Interviewer: One aspartate on the target, a bacterial Trm112 family protein, meets a lysine from each chain of the starting antibody Fv.

The target sequence is: MERVDPELVEILVCPKTRENVELASVEIVEKINQAISAKRIRNVDDQPVTEALQDGLIRDDGKIIYPIRDCIPVMLIGEGIPMDQLD

The starting Fv is: VH: EVKLDETGGGLVQPGRPMKLSCVASGFPFDSATMNWVRQSPEKGLEWVAQIYIDGDDPETYYSDSVKGRFTISRDDSKSSVYLQMNNLRAEDMGIYYCTSKFRYTYYWGQGTLVTVSA VL: DVVMTQTPLSLPVSLGDQASISCRSSQSLKNYNGNDMLHWYLQKPGQSPKLLIYKASTRASGVPDRFSGSGSGTDFTLKISRVEAEDLGVYFCSQTLDHPYTFGGGTKLEIK

Co-folded model of the target and the binder:
């Protein structure tokens, strides 16, 4: 499976705040996926996140991550995943 | 070329209000998080307030020392950010900077002096 | 609040010397993505602060390569490999991990 285009990541921004996003580390994606499998993750729309992330785009402040599915960034406000759920 | 122009500072008596303005140019203002930061000899640099872009209800944050007395606001149609300061105290004296984060760059204005004196 | 402690308060140097400034935070500055949300500024006399280094080690645009940032977590260092007259002023570290954002007390770089 192809990975997301790095040049596309450089031009993407948070749909809510317009802050930069960057590709999340493998470690962070693994932590989120462990929490998803434990049913501890809800998105901004308060919907359970049930599908593991292949990749993610984390906002520059580190506070929200947007899923990448099939190498396509899901840049919708409601699909954002608050990172404080990992505490 | 990015430019942040603060105005509205001056001499004010304790307990009185003052409003600062900052006009921005040279970047897409509707894509920038805006802050006020003040500087005094006693306390150095202190972050005061922040406003995110969020349509009609932007998120705002305040330092504890100004919470309840100061209000940050923005008008994207005028590329402007404001700081309404109520019940000013001697501790609020200093140079107030308008700052912007756009992408990875932090920009600062030249500051406006607020003097609080009886 | 995250307390930022800079040392030294004053750093006298000769032109051409290496200078090293320390910043220590009361808690880790790493965000969830592993970036250190620590930034360095220079304030020249009569001017507002100007960004030198962001996220601990990345030089801002136009900053000469004689400036370098290092460190992680709670301990950070700004180095100037060969001090020039234009480098004089007060250096500040700051953190943007959590509100309230906080600054170090500053380090004055001055010529002996």
């Amino acid at each position: 499976m192809e990975r997301v285009d790095p040049e596309l990541v450089e031009i993407l921004v948070c749909p809510k705040t317009r802050e930069n996003v960057e590709l999340a580390s493998v470690e962070i994606v693994e932590k989120i996926n462990q929490a998803i499998s434990a049913k501890r993750i809800r998105n901004v729309d308060d919907q359970p996140v049930t599908e593991a992330l292949q990749d993610g785009l984390i906002r520059d402040d580190g506070k929200i991550i947007y899923p990448i599915r099939d190498c396509i960034p899901v840049m919708l406000i409601g699909e954002g995943i608050p990172m404080d759920q990992l505490d | 070329e990015v430019k942040l122009d603060e105005t509205g500072g001056g001499l004010v008596q304790p307990g009185r209000p003052m409003k600062l303005s900052c006009v921005a140019s040279g970047f897409p203002f509707d894509s920038a998080t805006m802050n006020w930061v003040r500087q005094s000899p006693e306390k150095g640099l202190e972050w005061v307030a922040q406003i995110y872009i969020d349509g009609d209800d932007p998120e705002t944050y305040y330092s504890d020392s100004v919470k309840g007395r100061f209000t940050i606001s923005r008008d994207d149609s005028k590329s402007s950010v404001y700081l309404q300061m109520n019940n000013l105290r001697a501790e609020d004296m200093g140079i107030y900077y308008c700052t912007s984060k756009f992408r990875y760059t932090y920009y600062w204005g030249q500051g406006t002096l607020v003097t609080v004196s009886a | 609040d995250v307390v930022m402690t800079q040392t030294p308060l004053s750093l006298p140097v000769s032109l051409g010397d290496q200078a090293s400034i320390s910043c220590r935070s009361s808690q880790s500055l790493k965000n969830y993505n592993g970036n250190d949300m620590l930034h360095w500024y220079l304030q020249k006399p009569g001017q507002s602060p100007k960004l030198l280094i962001y996220k601990a080690s990345t030089r801002a645009s136009g900053v000469p390569d004689r400036f370098s940032g290092s460190g992680s977590g709670t301990d950070f260092t700004l180095k100037i490999s060969r001090v020039e007259a234009e480098d004089l002023g007060v250096y500040f570290c700051s953190q943007t991990l959590d509100h309230p954002y906080t600054f170090g007390g500053g380090t004055k770089l001055e010529i002996k």

What surrounds that aspartate?

Designer: It is D60, paired with VH K101 and VL K55. Numbering is sequential along each chain, and residues without a chain label are the target's. VH also meets K16, T17, R18 and N20, while CDR-L1 reaches E22, M83 and D87. All structures and binding outcomes here are computed estimates, with no measurement behind them. Each design mutates the template, the best design so far.

Interviewer: What does VH S31R + VH I53V + VL Y32L do?

Designer: Predicted binding is reduced, and no reliable pose emerges. In the template, VL Y32 lies against G62, M83 and D84 and hydrogen-bonds to D87, which leucine's side chain cannot do. VH S31R also puts positive charge near R18, so the cause is uncertain.

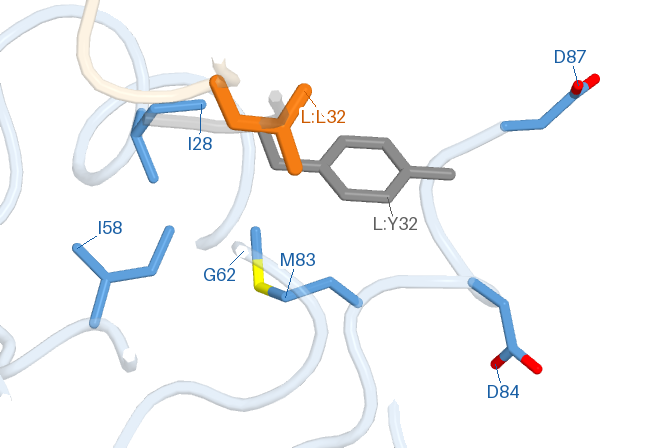
VL Y32L near M83, D84 and D87, with the old side chain gray, the new one orange and target residues blue. Here and below, any dashes link polar atoms that lie close in one sampled model; the text counts only contacts that most of the models share.

Interviewer: And VH R103Y, in CDR-H3?

Designer: It is expected to hurt. The arginine rests against N20, but the mutant cannot be placed confidently. Its charge or flexibility may suit this acidic neighborhood better than a ring.

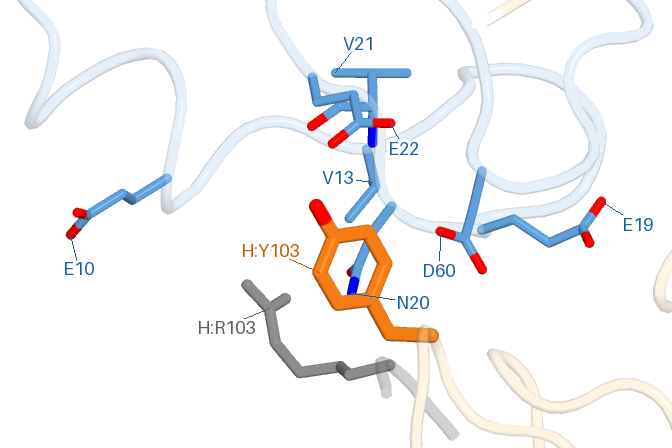
VH R103Y, laid onto the template's pose, near E10, E19 and N20.

Interviewer: How does VL N33D fare in CDR-L1?

Designer: It gives a predicted loss, with an uncertain pose. Asparagine hydrogen-bonds to E22 and the S25 backbone. Aspartate has the same shape but lacks the donor group, and E22 probably repels it.

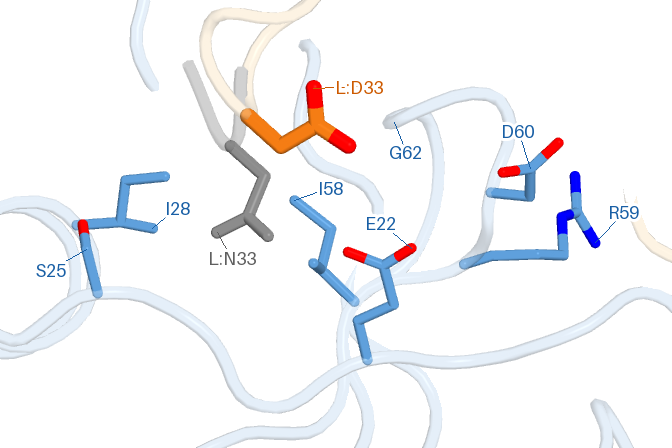
VL N33D beside E22, S25 and I58.

Interviewer: What about VH Y52G + VL N31D?

Designer: Predicted binding is reduced, again without a dependable pose. Glycine removes the ring resting on T17, and aspartate replaces an amide bonded to the D60 backbone, bringing negative charge to an acidic loop. Either could be responsible.

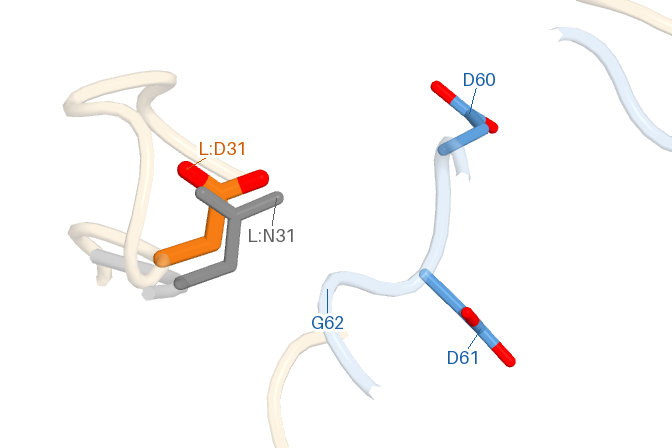
VL N31D beside D60, D61 and G62.

Interviewer: What comes of VH Y104R + VL N35H?

Designer: Predicted binding is improved, and this becomes the template. The tyrosine's packing against N20 and D60 gives way to an arginine that only grazes N20, while histidine preserves the hydrogen bond to E22. VL Y54 gains a hydrogen bond to D60, and VL K55 one to its backbone. Extra positive charge may suit this surface, though neither mutation is isolated.

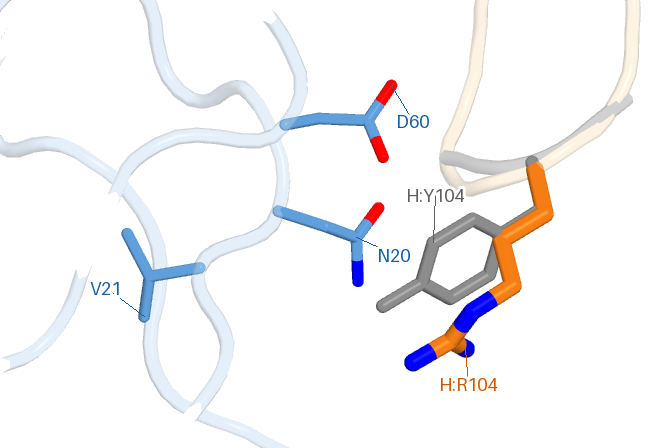
VH Y104R near N20, V21 and D60.

Interviewer: And VH D30N + VH I53G, in CDR-H1 and CDR-H2?

Designer: The pair is expected to help and is carried forward. Both positions loosen their own contacts, the first a backbone bond to R18, the second packing against T17 and R18. However, VH T33 gains a hydrogen bond to E19 and VH D54 a salt bridge with K16, suggesting that the loops settle differently.

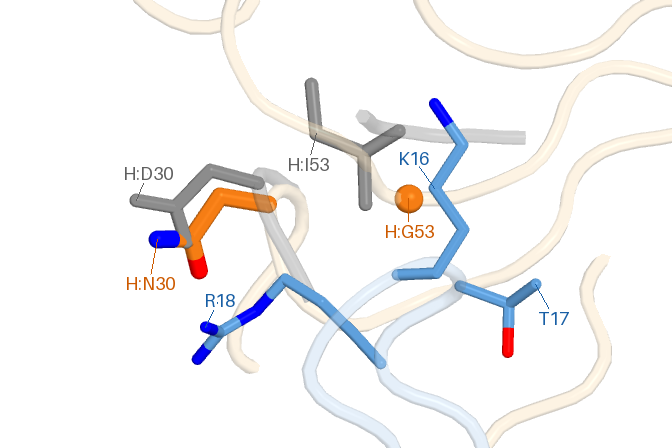
VH I53G and VH D30N near K16, T17 and R18.

Interviewer: What happens with VL N31I?

Designer: It brings a predicted gain and joins the template. Isoleucine gives up the bond to the D60 backbone but still lies against D61 and G62. VL Y32 shifts from G62 and D84 onto I28 and L86, and VL N33 adds a bond to the L23 backbone. That more hydrophobic seating may outweigh the losses, which include VL Y54's bond to D60.

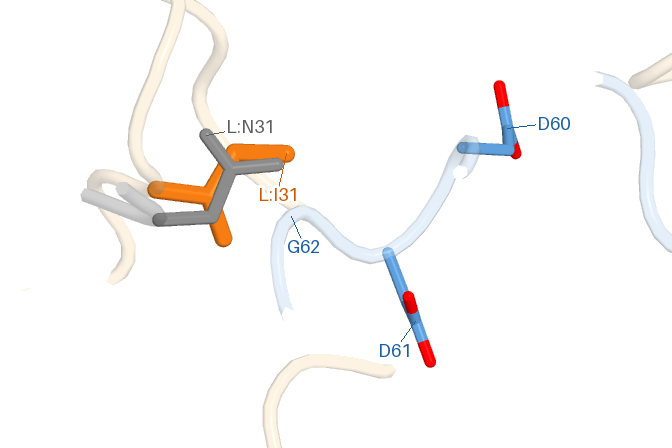
VL N31I beside D60, D61 and G62.

Interviewer: How about VL K55N, in CDR-L2?

Designer: Predicted binding is essentially unchanged, and the template keeps lysine. Asparagine loses both the salt bridge with D60 and the bond to its backbone, so those contacts seem dispensable here.

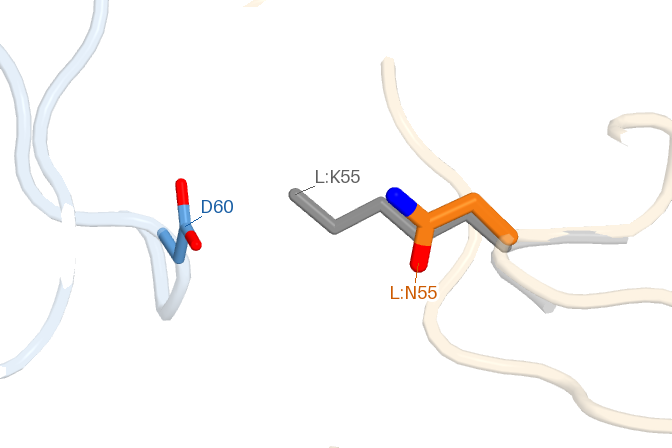
VL K55N near D60.

Interviewer: What does VL N33D + VL K55R + VL L97P give?

Designer: A predicted loss. The aspartate sits close to E22, like charge against like, and asparagine's hydrogen bonds disappear. Arginine still pairs with D60, while proline loses a backbone bond to K63. The aspartate is a likely contributor, given its result alone.

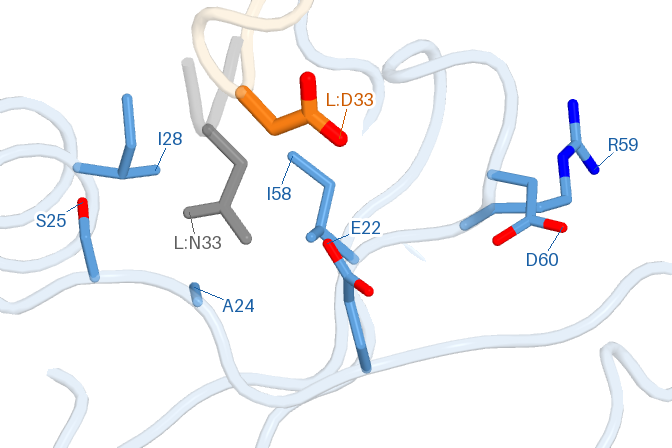
VL N33D near E22, S25 and I58.

Interviewer: And VL M37N + VL K55H?

Designer: Predicted binding is sharply reduced. VL position 37 only brushes D60 and D61 either way, and histidine gives up lysine's bonds to D60. Since VL K55N sheds those bonds without evident cost, the contacts don't explain so large a drop.

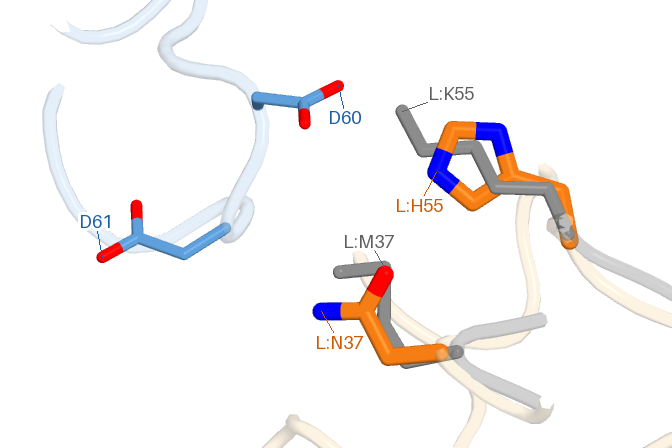
VL K55H and VL M37N near D60 and D61.

Interviewer: What about VL L97K, in CDR-L3?

Designer: It is expected to help, and the template takes it. The backbone bond to K63 persists, and no new contact accounts for the gain. Lysine may simply complement the target's overall negative charge.

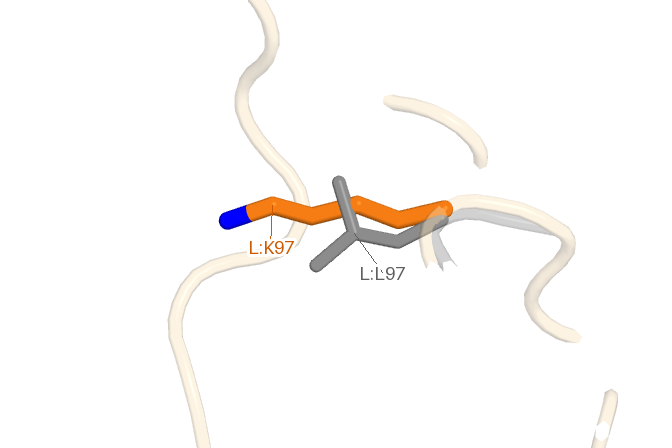
VL L97K, with no target residue close enough to draw.

Interviewer: How does VH G53I + VH P58Y + VH T105S fare?

Designer: Predicted binding is improved, and all three are kept. The restored isoleucine trades glycine's backbone bond to T17 for packing against R18; the other two make no lasting target contact. The VH N30 backbone bonds to R18, and VH D54 and VH G55 engage K16, while contacts with E19 are lost. Credit belongs to the combination.

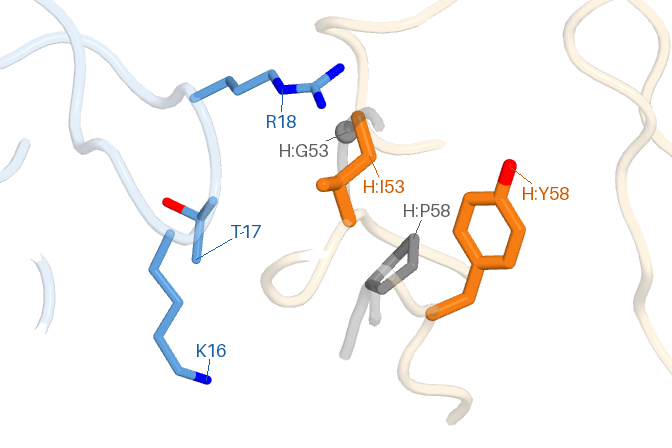
VH G53I and VH P58Y, shown with K16, T17 and R18.

Interviewer: What follows from VL I31Y + VL N33I?

Designer: A large predicted loss. Tyrosine meets G62 and K63 instead of D61. The new isoleucine lies against E27, I28 and K31, forfeiting the bonds to E22 and the L23 and S25 backbones. VL Y32 also leaves I28 and L86, so the loop appears unseated.

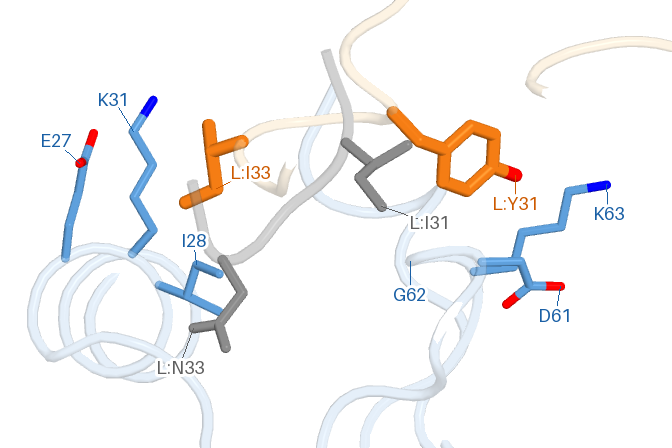
VL N33I and VL I31Y near I28, K31 and K63, with the old binder laid onto the new pose.

Interviewer: And VH D54E?

Designer: It is expected to hurt. Glutamate keeps the charge but loses the salt bridge with K16, which pairs with VH D56 instead. The backbone bonds from VH N30 and VH G55 also go, suggesting that side-chain length matters here.

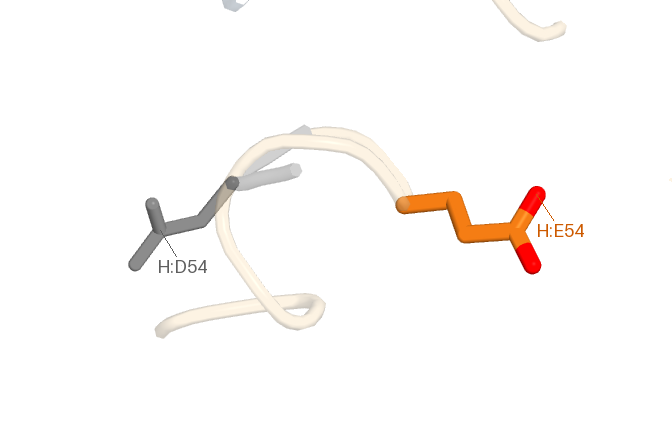
VH D54E, with the old binder laid onto the new pose and no target residue close enough to draw.

Interviewer: What does VH S31R + VH G55P + VH R103S do?

Designer: Predicted binding is greatly reduced. The new arginine lies against the similarly charged R18, and proline loses glycine's backbone bond to K16. Serine gains a hydrogen bond to N20, but VH R104 loses the salt bridge it makes with E10 in the template. These effects cannot be separated.

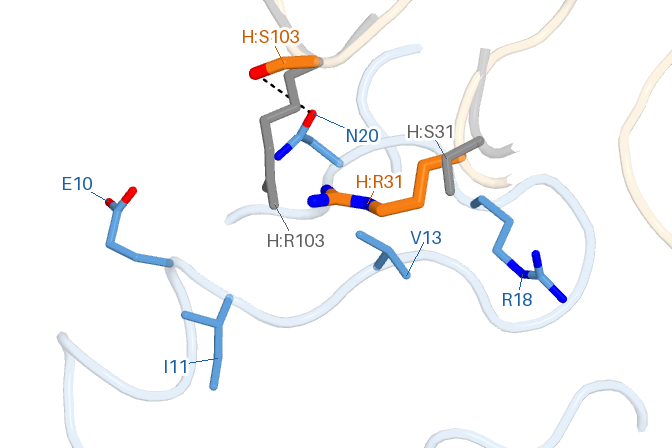
VH R103S and VH S31R, shown with E10, R18 and N20.

Interviewer: How about VH D54W + VH K101H?

Designer: That is a predicted loss. Tryptophan rests against K16 and T17 without pairing charges, and histidine hardly reaches D60. Each removes a salt bridge, and either may matter.

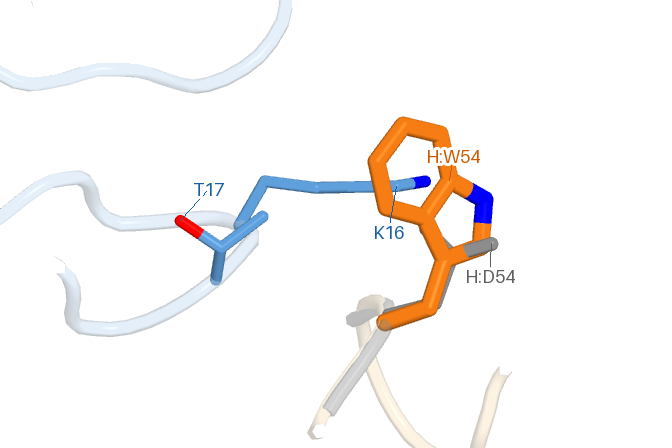
VH D54W beside K16 and T17.

Interviewer: And VH N30Q + VL Y54G?

Designer: Together they are expected to hurt. Glutamine retains the backbone bond to R18, whereas glycine removes a framework tyrosine that, in this template, presses against D60 and again hydrogen-bonds to it. The missing ring is the likelier cause, though it isn't tested alone.

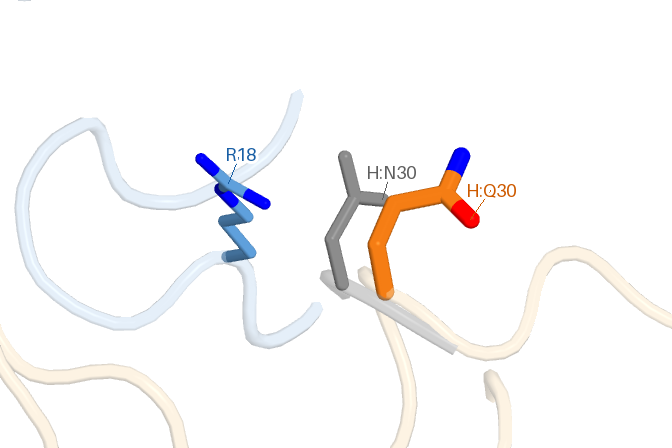
VH N30Q near R18.

Interviewer: What comes of VH G55T + VH R104Y + VL I31H?

Designer: A steep predicted loss. Threonine still bonds to the K16 backbone, tyrosine bonds to N20, and histidine to the D60 backbone. Yet the E10 salt bridge disappears and VH D54 switches from K16 to R18, so the new hydrogen bonds may be poor compensation.

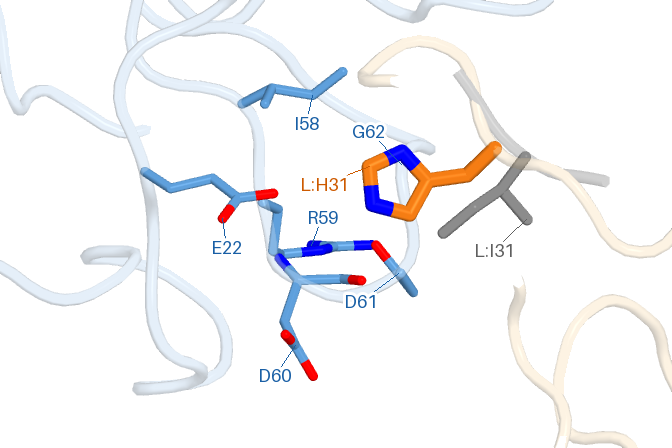
VL I31H beside D60, D61 and G62.

Interviewer: Which design is best overall?

Designer: The one carrying VH D30N + VH P58Y + VH Y104R + VH T105S + VL N31I + VL N35H + VL L97K. Its predicted binding is greatly improved over the start, and its interface is modelled confidently.

Its sequence is: VH: EVKLDETGGGLVQPGRPMKLSCVASGFPFNSATMNWVRQSPEKGLEWVAQIYIDGDDYETYYSDSVKGRFTISRDDSKSSVYLQMNNLRAEDMGIYYCTSKFRRSYYWGQGTLVTVSA VL: DVVMTQTPLSLPVSLGDQASISCRSSQSLKIYNGHDMLHWYLQKPGQSPKLLIYKASTRASGVPDRFSGSGSGTDFTLKISRVEAEDLGVYFCSQTKDHPYTFGGGTKLEIK

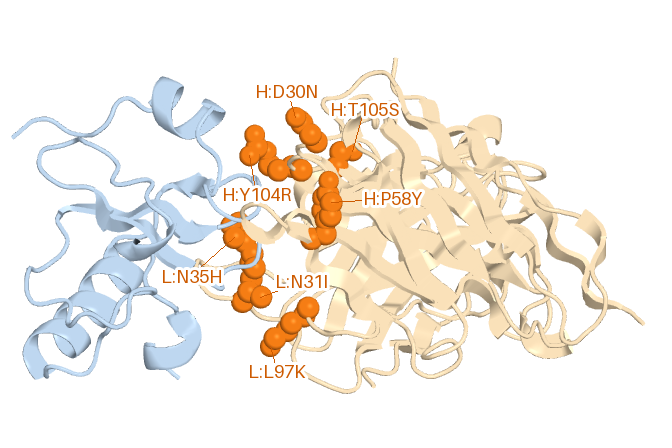
The final complex, with the target pale blue, the binder pale orange and side chains that differ from the start as orange spheres.

Interviewer: What does this target want from a binder?

Designer: In CDR-L1, the predictions favor isoleucine at VL 31 against D61, tyrosine at VL 32 against I28, M83 and L86, and hydrogen-bond donors facing E22, especially VL N33. In CDR-H2, they favor the short acid VH D54 and the backbone of VH G55 at K16, with VH Y52 and VH I53 covering T17 and R18. Positive charge generally suits CDR-H3, where VH K101 meets D60, VH R104 meets E10 and VH R103 is preferred over tyrosine; lysine also suits VL 97. VL Y54 supports D60, while the VL K55 salt bridge appears optional. The predictions argue against an acid facing E22, a longer side chain at VH 54, and combinations that strip away the interface tyrosines or the CDR-H3 salt bridges.